Side-chain substitutions in a minibinder against a SUKH-1 protein

The target is an SMI1/KNR4 family (SUKH-1) protein from Micromonospora.

Target sequence: MPARRPMMDGSDSPMDVAYIRRWREDITACLDRLLPGFEVRFGYPPGRHTIGGPAGEEELASLAGMRPPDDLLAWYRQVREVSLPDVGNGYFIHDPGLVLHREVTSIRGRFTADVVVFASDGGGTLFAVEAVTGSPVYRLPAGEIVAGVYRSDDPRFDVVAENLTGFLDRLRDAVEVFAATGAPGDL

Starting binder sequence: MTEEEILKAFAPDIKEFARNTDFPQYRPPLLSEDGKKVYKLRLWREDGEIKMKIWEVDAEIFFRR

Co-folded model of the target and the binder:
């Protein structure tokens, strides 16, 4: 007997495996267009671009022990890491080990929250989800870090997405724009 | 720019990367004073050691992309 399950606004739902599969496919298609001929187009050779398979069972158990937001754990069950060093200045979704040993654990100032840093770019920006719910996702440009507390007066210290899905949507958009035009996206 | 001048210009980025272990890679570009060249820095960690590469790219190519 099929169960009817209406799609609610996705802001509160655990991350869907089908969404993550589609995201992986979309990024891979962009990389397939970007990486051939990269050196001719951009003047330097590309590094290794990787979308990892599922995090290992031991890594997932360790990550689960810090009680991360459900969406973040759902992500790592499908994708251990993302490394796109030559999309713009580089975008990275960190592996579970880096998440567990993150330096920044809270933010203060314009926003005050405990956070889980899970991503970064190559220009010195960190990205972090609110530690309990996974919402919102904060952009943390280069700032002051003292005893694990991040502070900044930079107006780019702001909410970048409502949740992890929203962040992944924006990252995919930035990758697509870069693959098509060579222009770095805003994230 | 001479090799020495390039390294001096990147020294703050290298120092920040060494201090802040949250970053898997750090890759800022640097534009030469005459605007003709871009220096692309790649910093990463491998087996607990900081690794670095720098490429010189024509600015016309780098910004036309």
């Amino acid at each position: 007997m099929p169960a009817r399950r209406p799609m609610m606004d996705g802001s509160d739902s655990p991350m869907d495996v089908a969404y993550i599969r589609r995201w992986r496919e979309d990024i891979t298609a962009c990389l397939d267009r970007l990486l051939p001929g990269f050196e001719v187009r951009f003047g330097y050779p590309p590094g290794r671009h990787t979308i990892g398979g599922p995090a290992g069972e031991e890594e997932l158990a360790s990550l689960a022990g810090m009680r991360p937001p459900d969406d973040l754990l759902a992500w790592y069950r499908q994708v251990r890491e993302v490394s796109l060093p030559d999309v713009g200045n580089g975008y990275f979704i960190h592996d579970p080990g880096l998440v567990l040993h993150r330096e920044v654990t809270s933010i203060r100032g314009r926003f005050t929250a405990d956070v889980v840093v899970f991503a970064s770019d190559g220009g010195g920006t960190l990205f972090a989800v609110e530690a309990v719910t996974g919402s919102p996702v904060y952009r943390l440009p280069a700032g002051e870090i003292v005893a694990g507390v991040y502070r900044s007066d930079d107006p780019r210290f702001d909410v970048v997405a409502e949740n992890l899905t929203g962040f992944l949507d924006r990252l995919r958009d930035a990758v697509e724009v870069f693959a098509a035009t060579g222009a770095p996206g805003d994230l | 720019m001479t090799e020495e001048e390039i390294l001096k210009a990147f020294a703050p980025d290298i120092k920040e990367f060494a201090r802040n272990t949250d970053f898997p890679q750090y890759r800022p570009p640097l534009l030469s004073e005459d605007g003709k060249k871009v220096y692309k820095l790649r910093l990463w960690r491998e087996d607990g050691e900081i690794k670095m590469k720098i490429w010189e790219v024509d600015a016309e190519i780098f910004f036309r992309r």

All structures and binding outcomes here are computed predictions, not measurements.

The first variant carries p.Asn20Leu and is predicted to bind more loosely than the starting design, which remains the baseline. The binder's loop residue Asn20 only grazes target Glu103 and Ile145. With leucine, the binder cannot be placed reliably, and those faint contacts do not explain why.

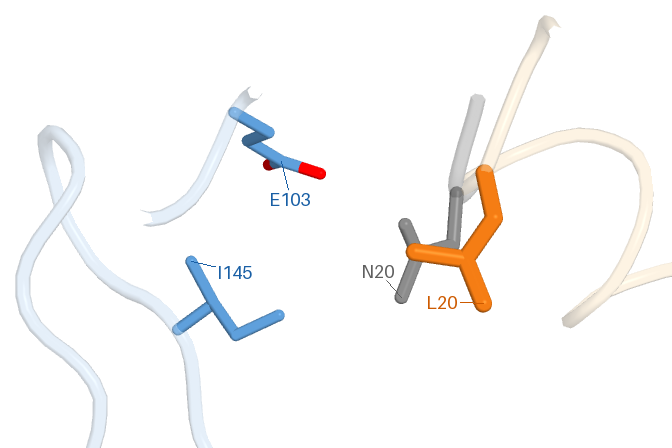
p.Asn20Leu overlaid on the baseline pose, with the old side chain gray, the new one orange, and target Glu103 and Ile145 blue. Each close-up shows one of several predicted models, with close polar atoms joined by dashes; the text goes by what most predictions agree on, which may be fewer bonds.

The mutation p.Arg19His appears highly detrimental to predicted binding. Arg19, in the binder's first helix, forms a salt bridge with target Glu103, whereas the variant has no dependable binding mode. Histidine, shorter and mostly uncharged, probably cannot replace that pairing.

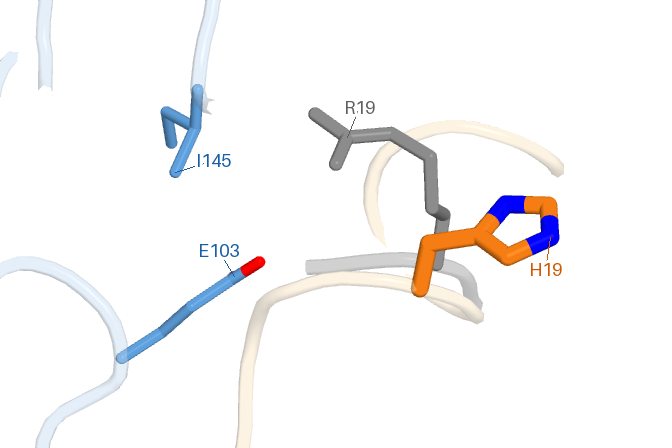
p.Arg19His overlaid on the baseline pose, beside target Glu103 and Ile145.

With p.Arg27Ala, modelled binding worsens. Arg27, in the binder's first strand, rests against target Pro85 and hydrogen-bonds to its backbone, forms a salt bridge with Asp86, and pairs backbone to backbone with Gly122. Alanine leaves the binder's placement uncertain, plausibly because a methyl group offers no polar interactions.

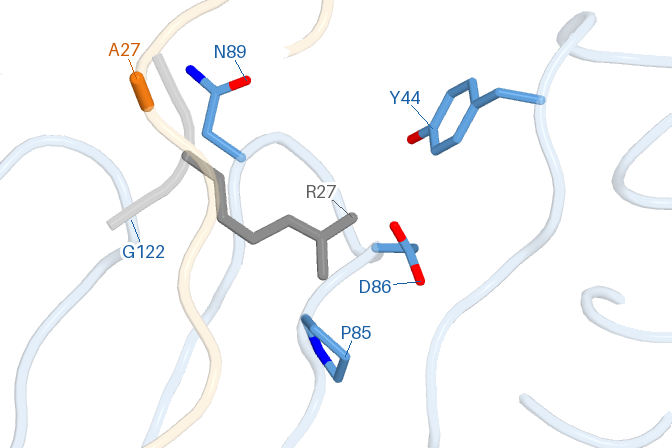
p.Arg27Ala among target Tyr44, Pro85, Asp86, Asn89 and Gly122.

At the same position, p.Arg27Asn gives a much tighter predicted binder and becomes the baseline. Asparagine gives up the salt bridge but keeps the hydrogen bonds to target Pro85 and Gly122, adding one to the backbone of Asn89. Elsewhere, binder Arg65 loses contact with target Gly182. A compact amide, able to donate and accept hydrogen bonds, seems to suit these exposed backbone groups better than a long, charged side chain.

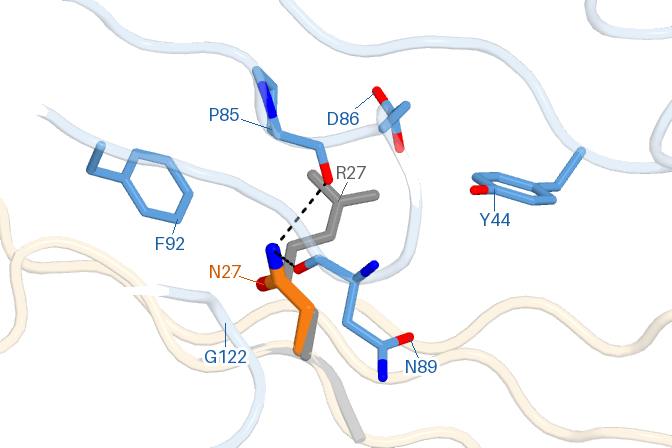
p.Arg27Asn among target Tyr44, Pro85, Asp86, Asn89, Phe92 and Gly122.

On this baseline, p.Asn27Phe appears very harmful to computed binding, and no reliable complex emerges. Phenylalanine cannot make asparagine's side-chain hydrogen bonds to target Pro85 and Asn89, and its ring may crowd the site.

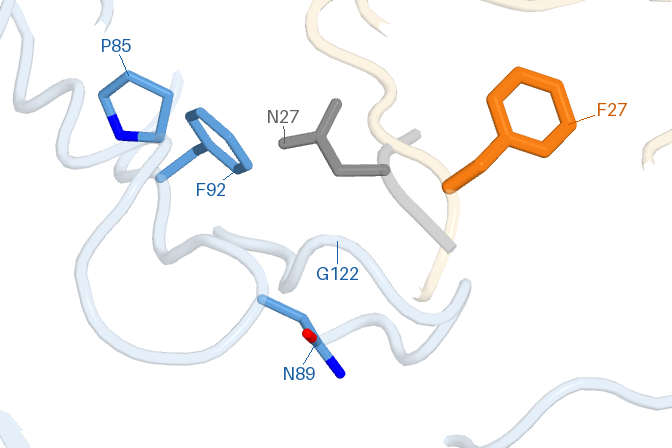
p.Asn27Phe with target Pro85, Asn89, Phe92 and Gly122.

Under p.Trp55Leu, predicted binding falls sharply. Trp55, in the binder's third strand, lies against target Tyr44 and Pro45, while leucine reaches only Tyr44. The binder shifts, gaining some contacts elsewhere but drawing its Phe23 away from target Ser120, Gly124 and Thr125. The broad indole ring probably helps set the binder's orientation.

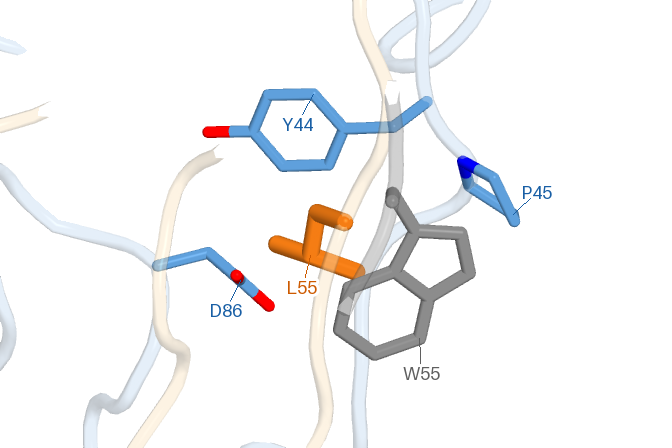
p.Trp55Leu beside target Tyr44, Pro45 and Asp86.

The p.Ile61Met variant is expected to bind about as tightly as the baseline, which is retained. In the binder's second helix, Ile61 contacts target Phe42, and methionine contacts neighboring Gly43 instead. One modest packing contact apparently substitutes for another.

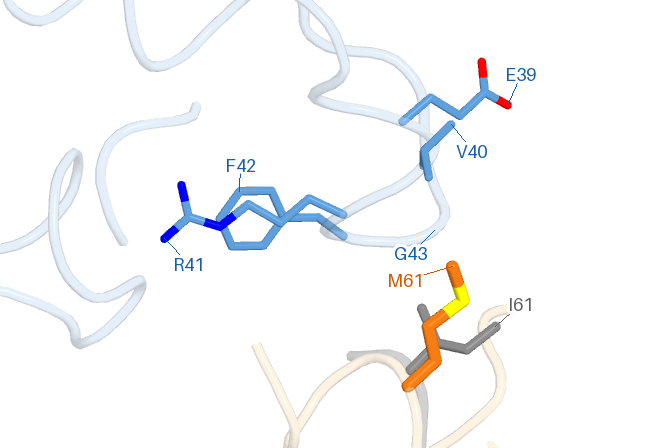
p.Ile61Met alongside target residues Glu39 through Gly43.

The mutation p.Phe23Ser appears beneficial to predicted binding and is carried forward. The binder's loop residue Phe23 lies against target Ser120, Gly124, Thr125 and Leu126, whereas serine merely brushes Ser120 and Leu126. However, hydrogen bonds form from binder Arg19 to the backbone of target Gly143, and from binder Thr21 to target Glu103. Removing the ring may let its neighbors settle into better positions.

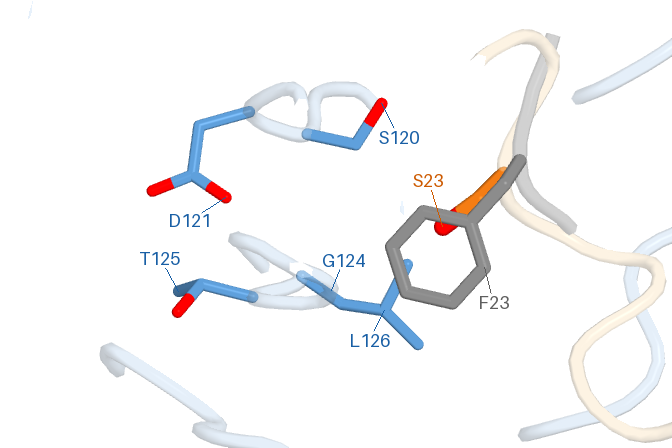
p.Phe23Ser with target Ser120, Asp121, Gly124, Thr125 and Leu126.

With p.Asn20His, computed binding weakens. Binder Asn20 now skims target Gly124, Leu126 and Ile145. Histidine sits lightly against Gly143 and Ile145, and binder Arg19 loses its bond to Gly143. Since leucine also fares worse, this position may need a small polar residue.

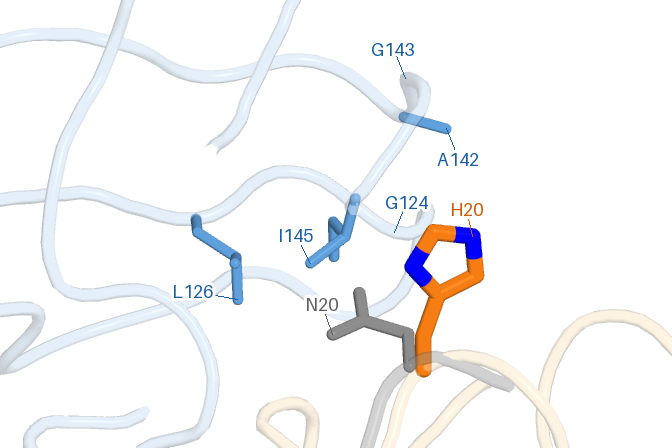
p.Asn20His near target Gly124, Leu126, Ala142, Gly143 and Ile145.

Next comes p.Asp22Trp, a far looser predicted binder than the baseline. The binder's loop residue Asp22 nestles against target Arg102, Glu103 and Leu126 and hydrogen-bonds to the backbone of Glu103 and Val104. Tryptophan contacts target His101, Glu103 and Leu126 without those bonds. Binder Thr21 gains a bond to His101, but binder Arg19 loses its bond to Gly143. Bulk seems a poor replacement for the carboxylate.

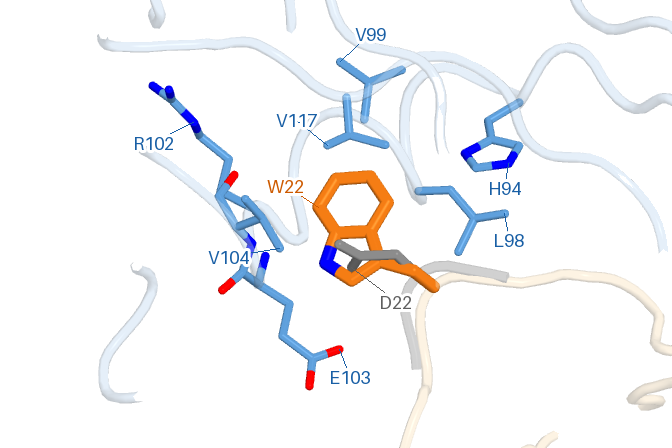
p.Asp22Trp among target His94, Leu98, Arg102, Glu103, Val104 and Val117.

The mutation p.Asp22Gly appears strongly detrimental to modelled binding. Aspartate's packing and hydrogen bonds vanish, leaving faint contact with target His94 and Leu98. Binder Arg19 trades target Gly143 for a salt bridge with Glu103, and binder Thr21 loses its bond to Glu103. Glycine probably leaves the loop both unanchored and more flexible.

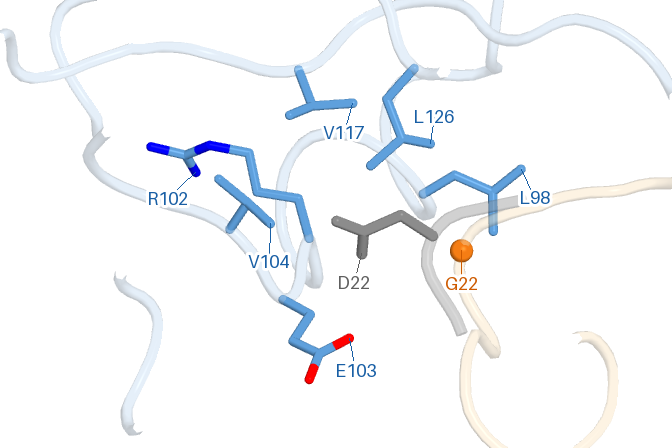
p.Asp22Gly among target Leu98, Arg102, Glu103, Val104, Val117 and Leu126.

For p.Lys40Trp, the predicted consequence is much weaker binding. Lys40, in the binder's second strand, rests on target Tyr44. Tryptophan keeps that contact and adds packing and a hydrogen bond with target Asn89. Despite further gains elsewhere, binder Arg19, Thr21 and Asp22 lose their respective contacts with target Gly143, Glu103 and Arg102. Accommodating the ring may disturb that other part of the interface.

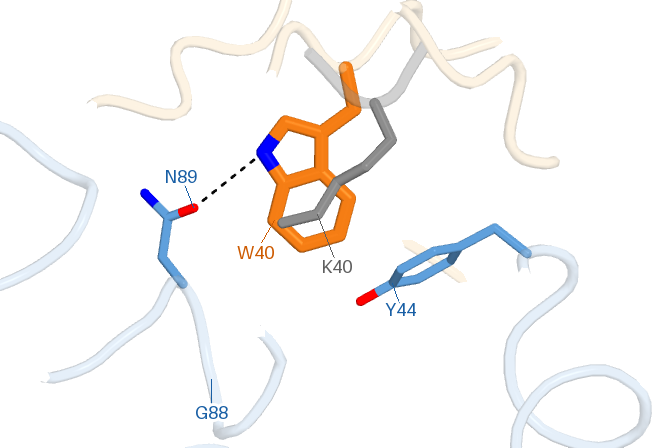
p.Lys40Trp beside target Tyr44, Gly88 and Asn89.

The p.Asp22Val variant is computed to bind more loosely than the baseline. Valine still touches target Glu103 and Leu126, but its side chain cannot hydrogen-bond to the target backbone, which is the likely cost. Binder Arg19 also loses its bond to target Gly143, while binder Arg65 gains one to target Gly182.

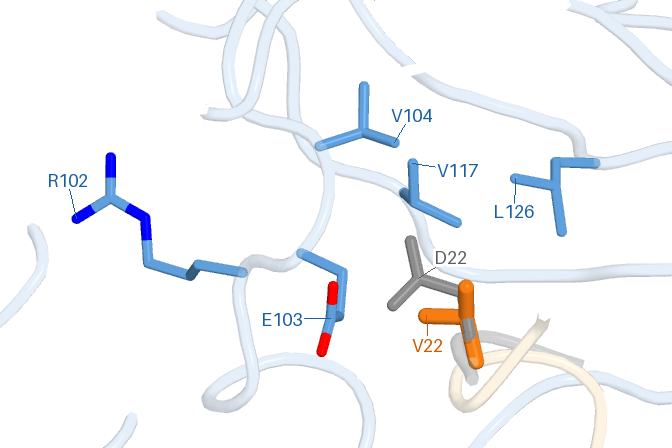
p.Asp22Val with target Arg102, Glu103, Val104, Val117 and Leu126.

The mutation p.Lys40Ala appears very damaging to predicted binding. Alanine loses target Tyr44 and finds no lasting partner. Binder Asp22 also loses target Arg102, and new hydrogen bonds from binder Asn20 and Thr21 do not compensate. Taken with the tryptophan result, this suggests that lysine's slender chain reaches the tyrosine without crowding its surroundings.

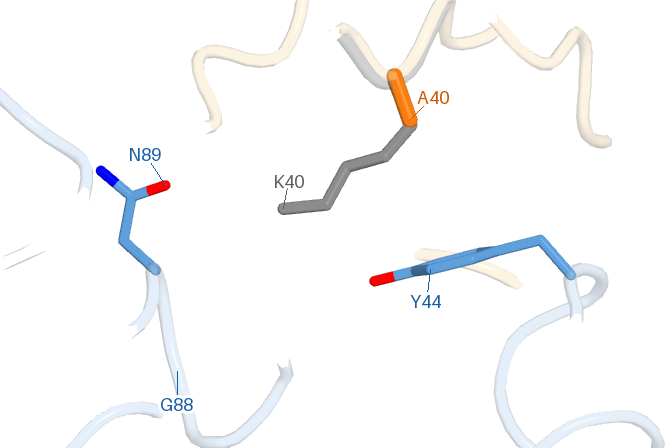
p.Lys40Ala beside target Tyr44, Gly88 and Asn89.

With p.Asp22Leu, expected binding declines. Leucine contacts target His101, Glu103, Val104, Val117 and Leu126, and its backbone hydrogen-bonds to His94. Yet, like the other replacements here, it lacks aspartate's bonds to the Glu103 and Val104 backbone, which seem to matter more than added hydrophobic contact.

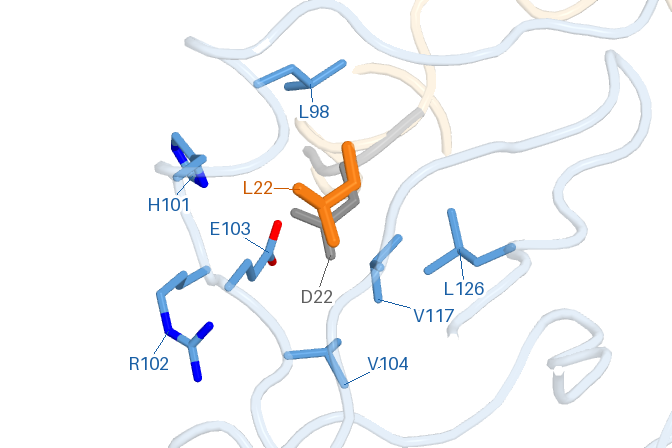
p.Asp22Leu among target Leu98, His101 through Val104, Val117 and Leu126.

The p.Arg64Trp variant is a weaker predicted binder than the baseline. Arg64, in the binder's terminal loop, hydrogen-bonds to the backbone of target Val40, whereas tryptophan makes no persistent contact. Binder Phe17 and Ser23 gain contacts, but binder Arg19, Thr21 and Asn27 lose hydrogen bonds, so the cost may extend across the interface.

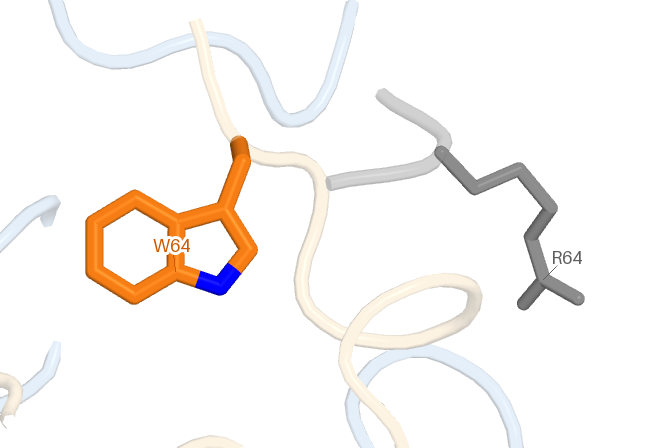
p.Arg64Trp, with the baseline binder overlaid on the variant's pose.

The mutation p.Pro28Ile appears beneficial to modelled binding and joins the baseline. At this position in the binder's first strand, both residues only graze target Gly122, so direct contact does not explain the gain. Elsewhere, binder Asn20 acquires a hydrogen bond to the backbone of target Gly124. Isoleucine generally suits strands better than proline does, and may help position the preceding loop.

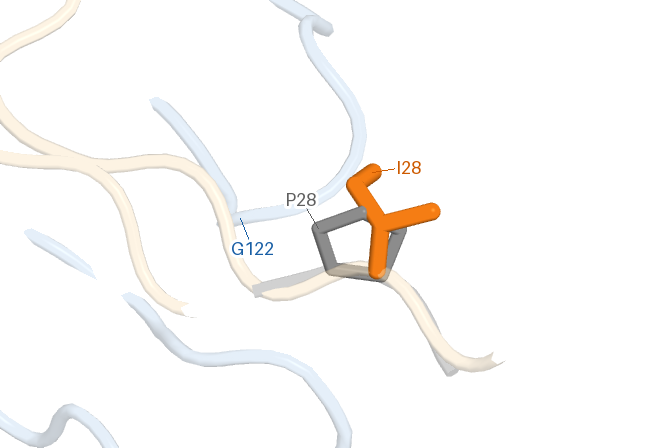
p.Pro28Ile near target Gly122.

The best design of the series is therefore p.Phe23Ser+p.Arg27Asn+p.Pro28Ile. It has a confidently modelled interface and is predicted to bind far better than the starting design.

Final binder sequence: MTEEEILKAFAPDIKEFARNTDSPQYNIPLLSEDGKKVYKLRLWREDGEIKMKIWEVDAEIFFRR

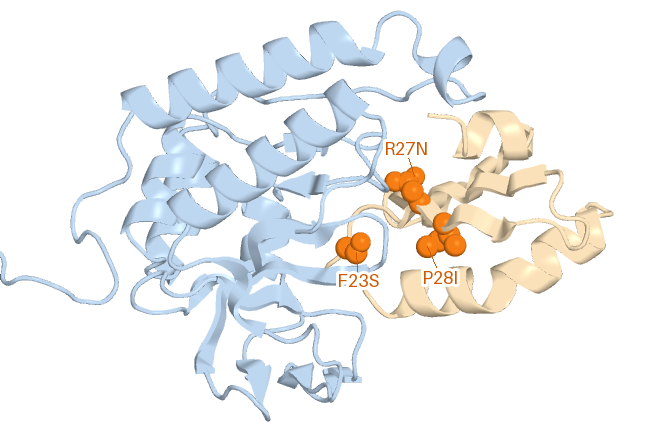
The final complex, with the target pale blue, the binder pale orange, and side chains that differ from the start as orange spheres.

The predictions favor a binder that meets this target's exposed backbone with compact polar side chains: Asp22 for target Glu103 and Val104, Asn27 for target Pro85 and Asn89, and Asn20 for target Gly124. Nearby on the binder, they favor the long Arg19, which reaches target Gly143 and Ile145, a small serine at position 23, and isoleucine over proline at 28. Target Tyr44 is best served by the binder's slender Lys40 and broad Trp55, the latter also covering target Pro45. Toward the binder's end, position 61 accepts isoleucine or methionine, and position 64 prefers arginine to tryptophan. Binder Pro24, Gln25, Arg42 and Val57 are among the other interface residues, but their preferences are untested.

The predictions disfavor trading the binder's hydrogen-bonding side chains for hydrophobic ones, shortening residues 19, 40 or 55, putting glycine at 22, and placing aromatic rings at 20, 22, 23, 27 or 40. Against this target, they favor preserving the hydrogen bonds around binder residues 19 to 27 over enlarging a single side chain's contact.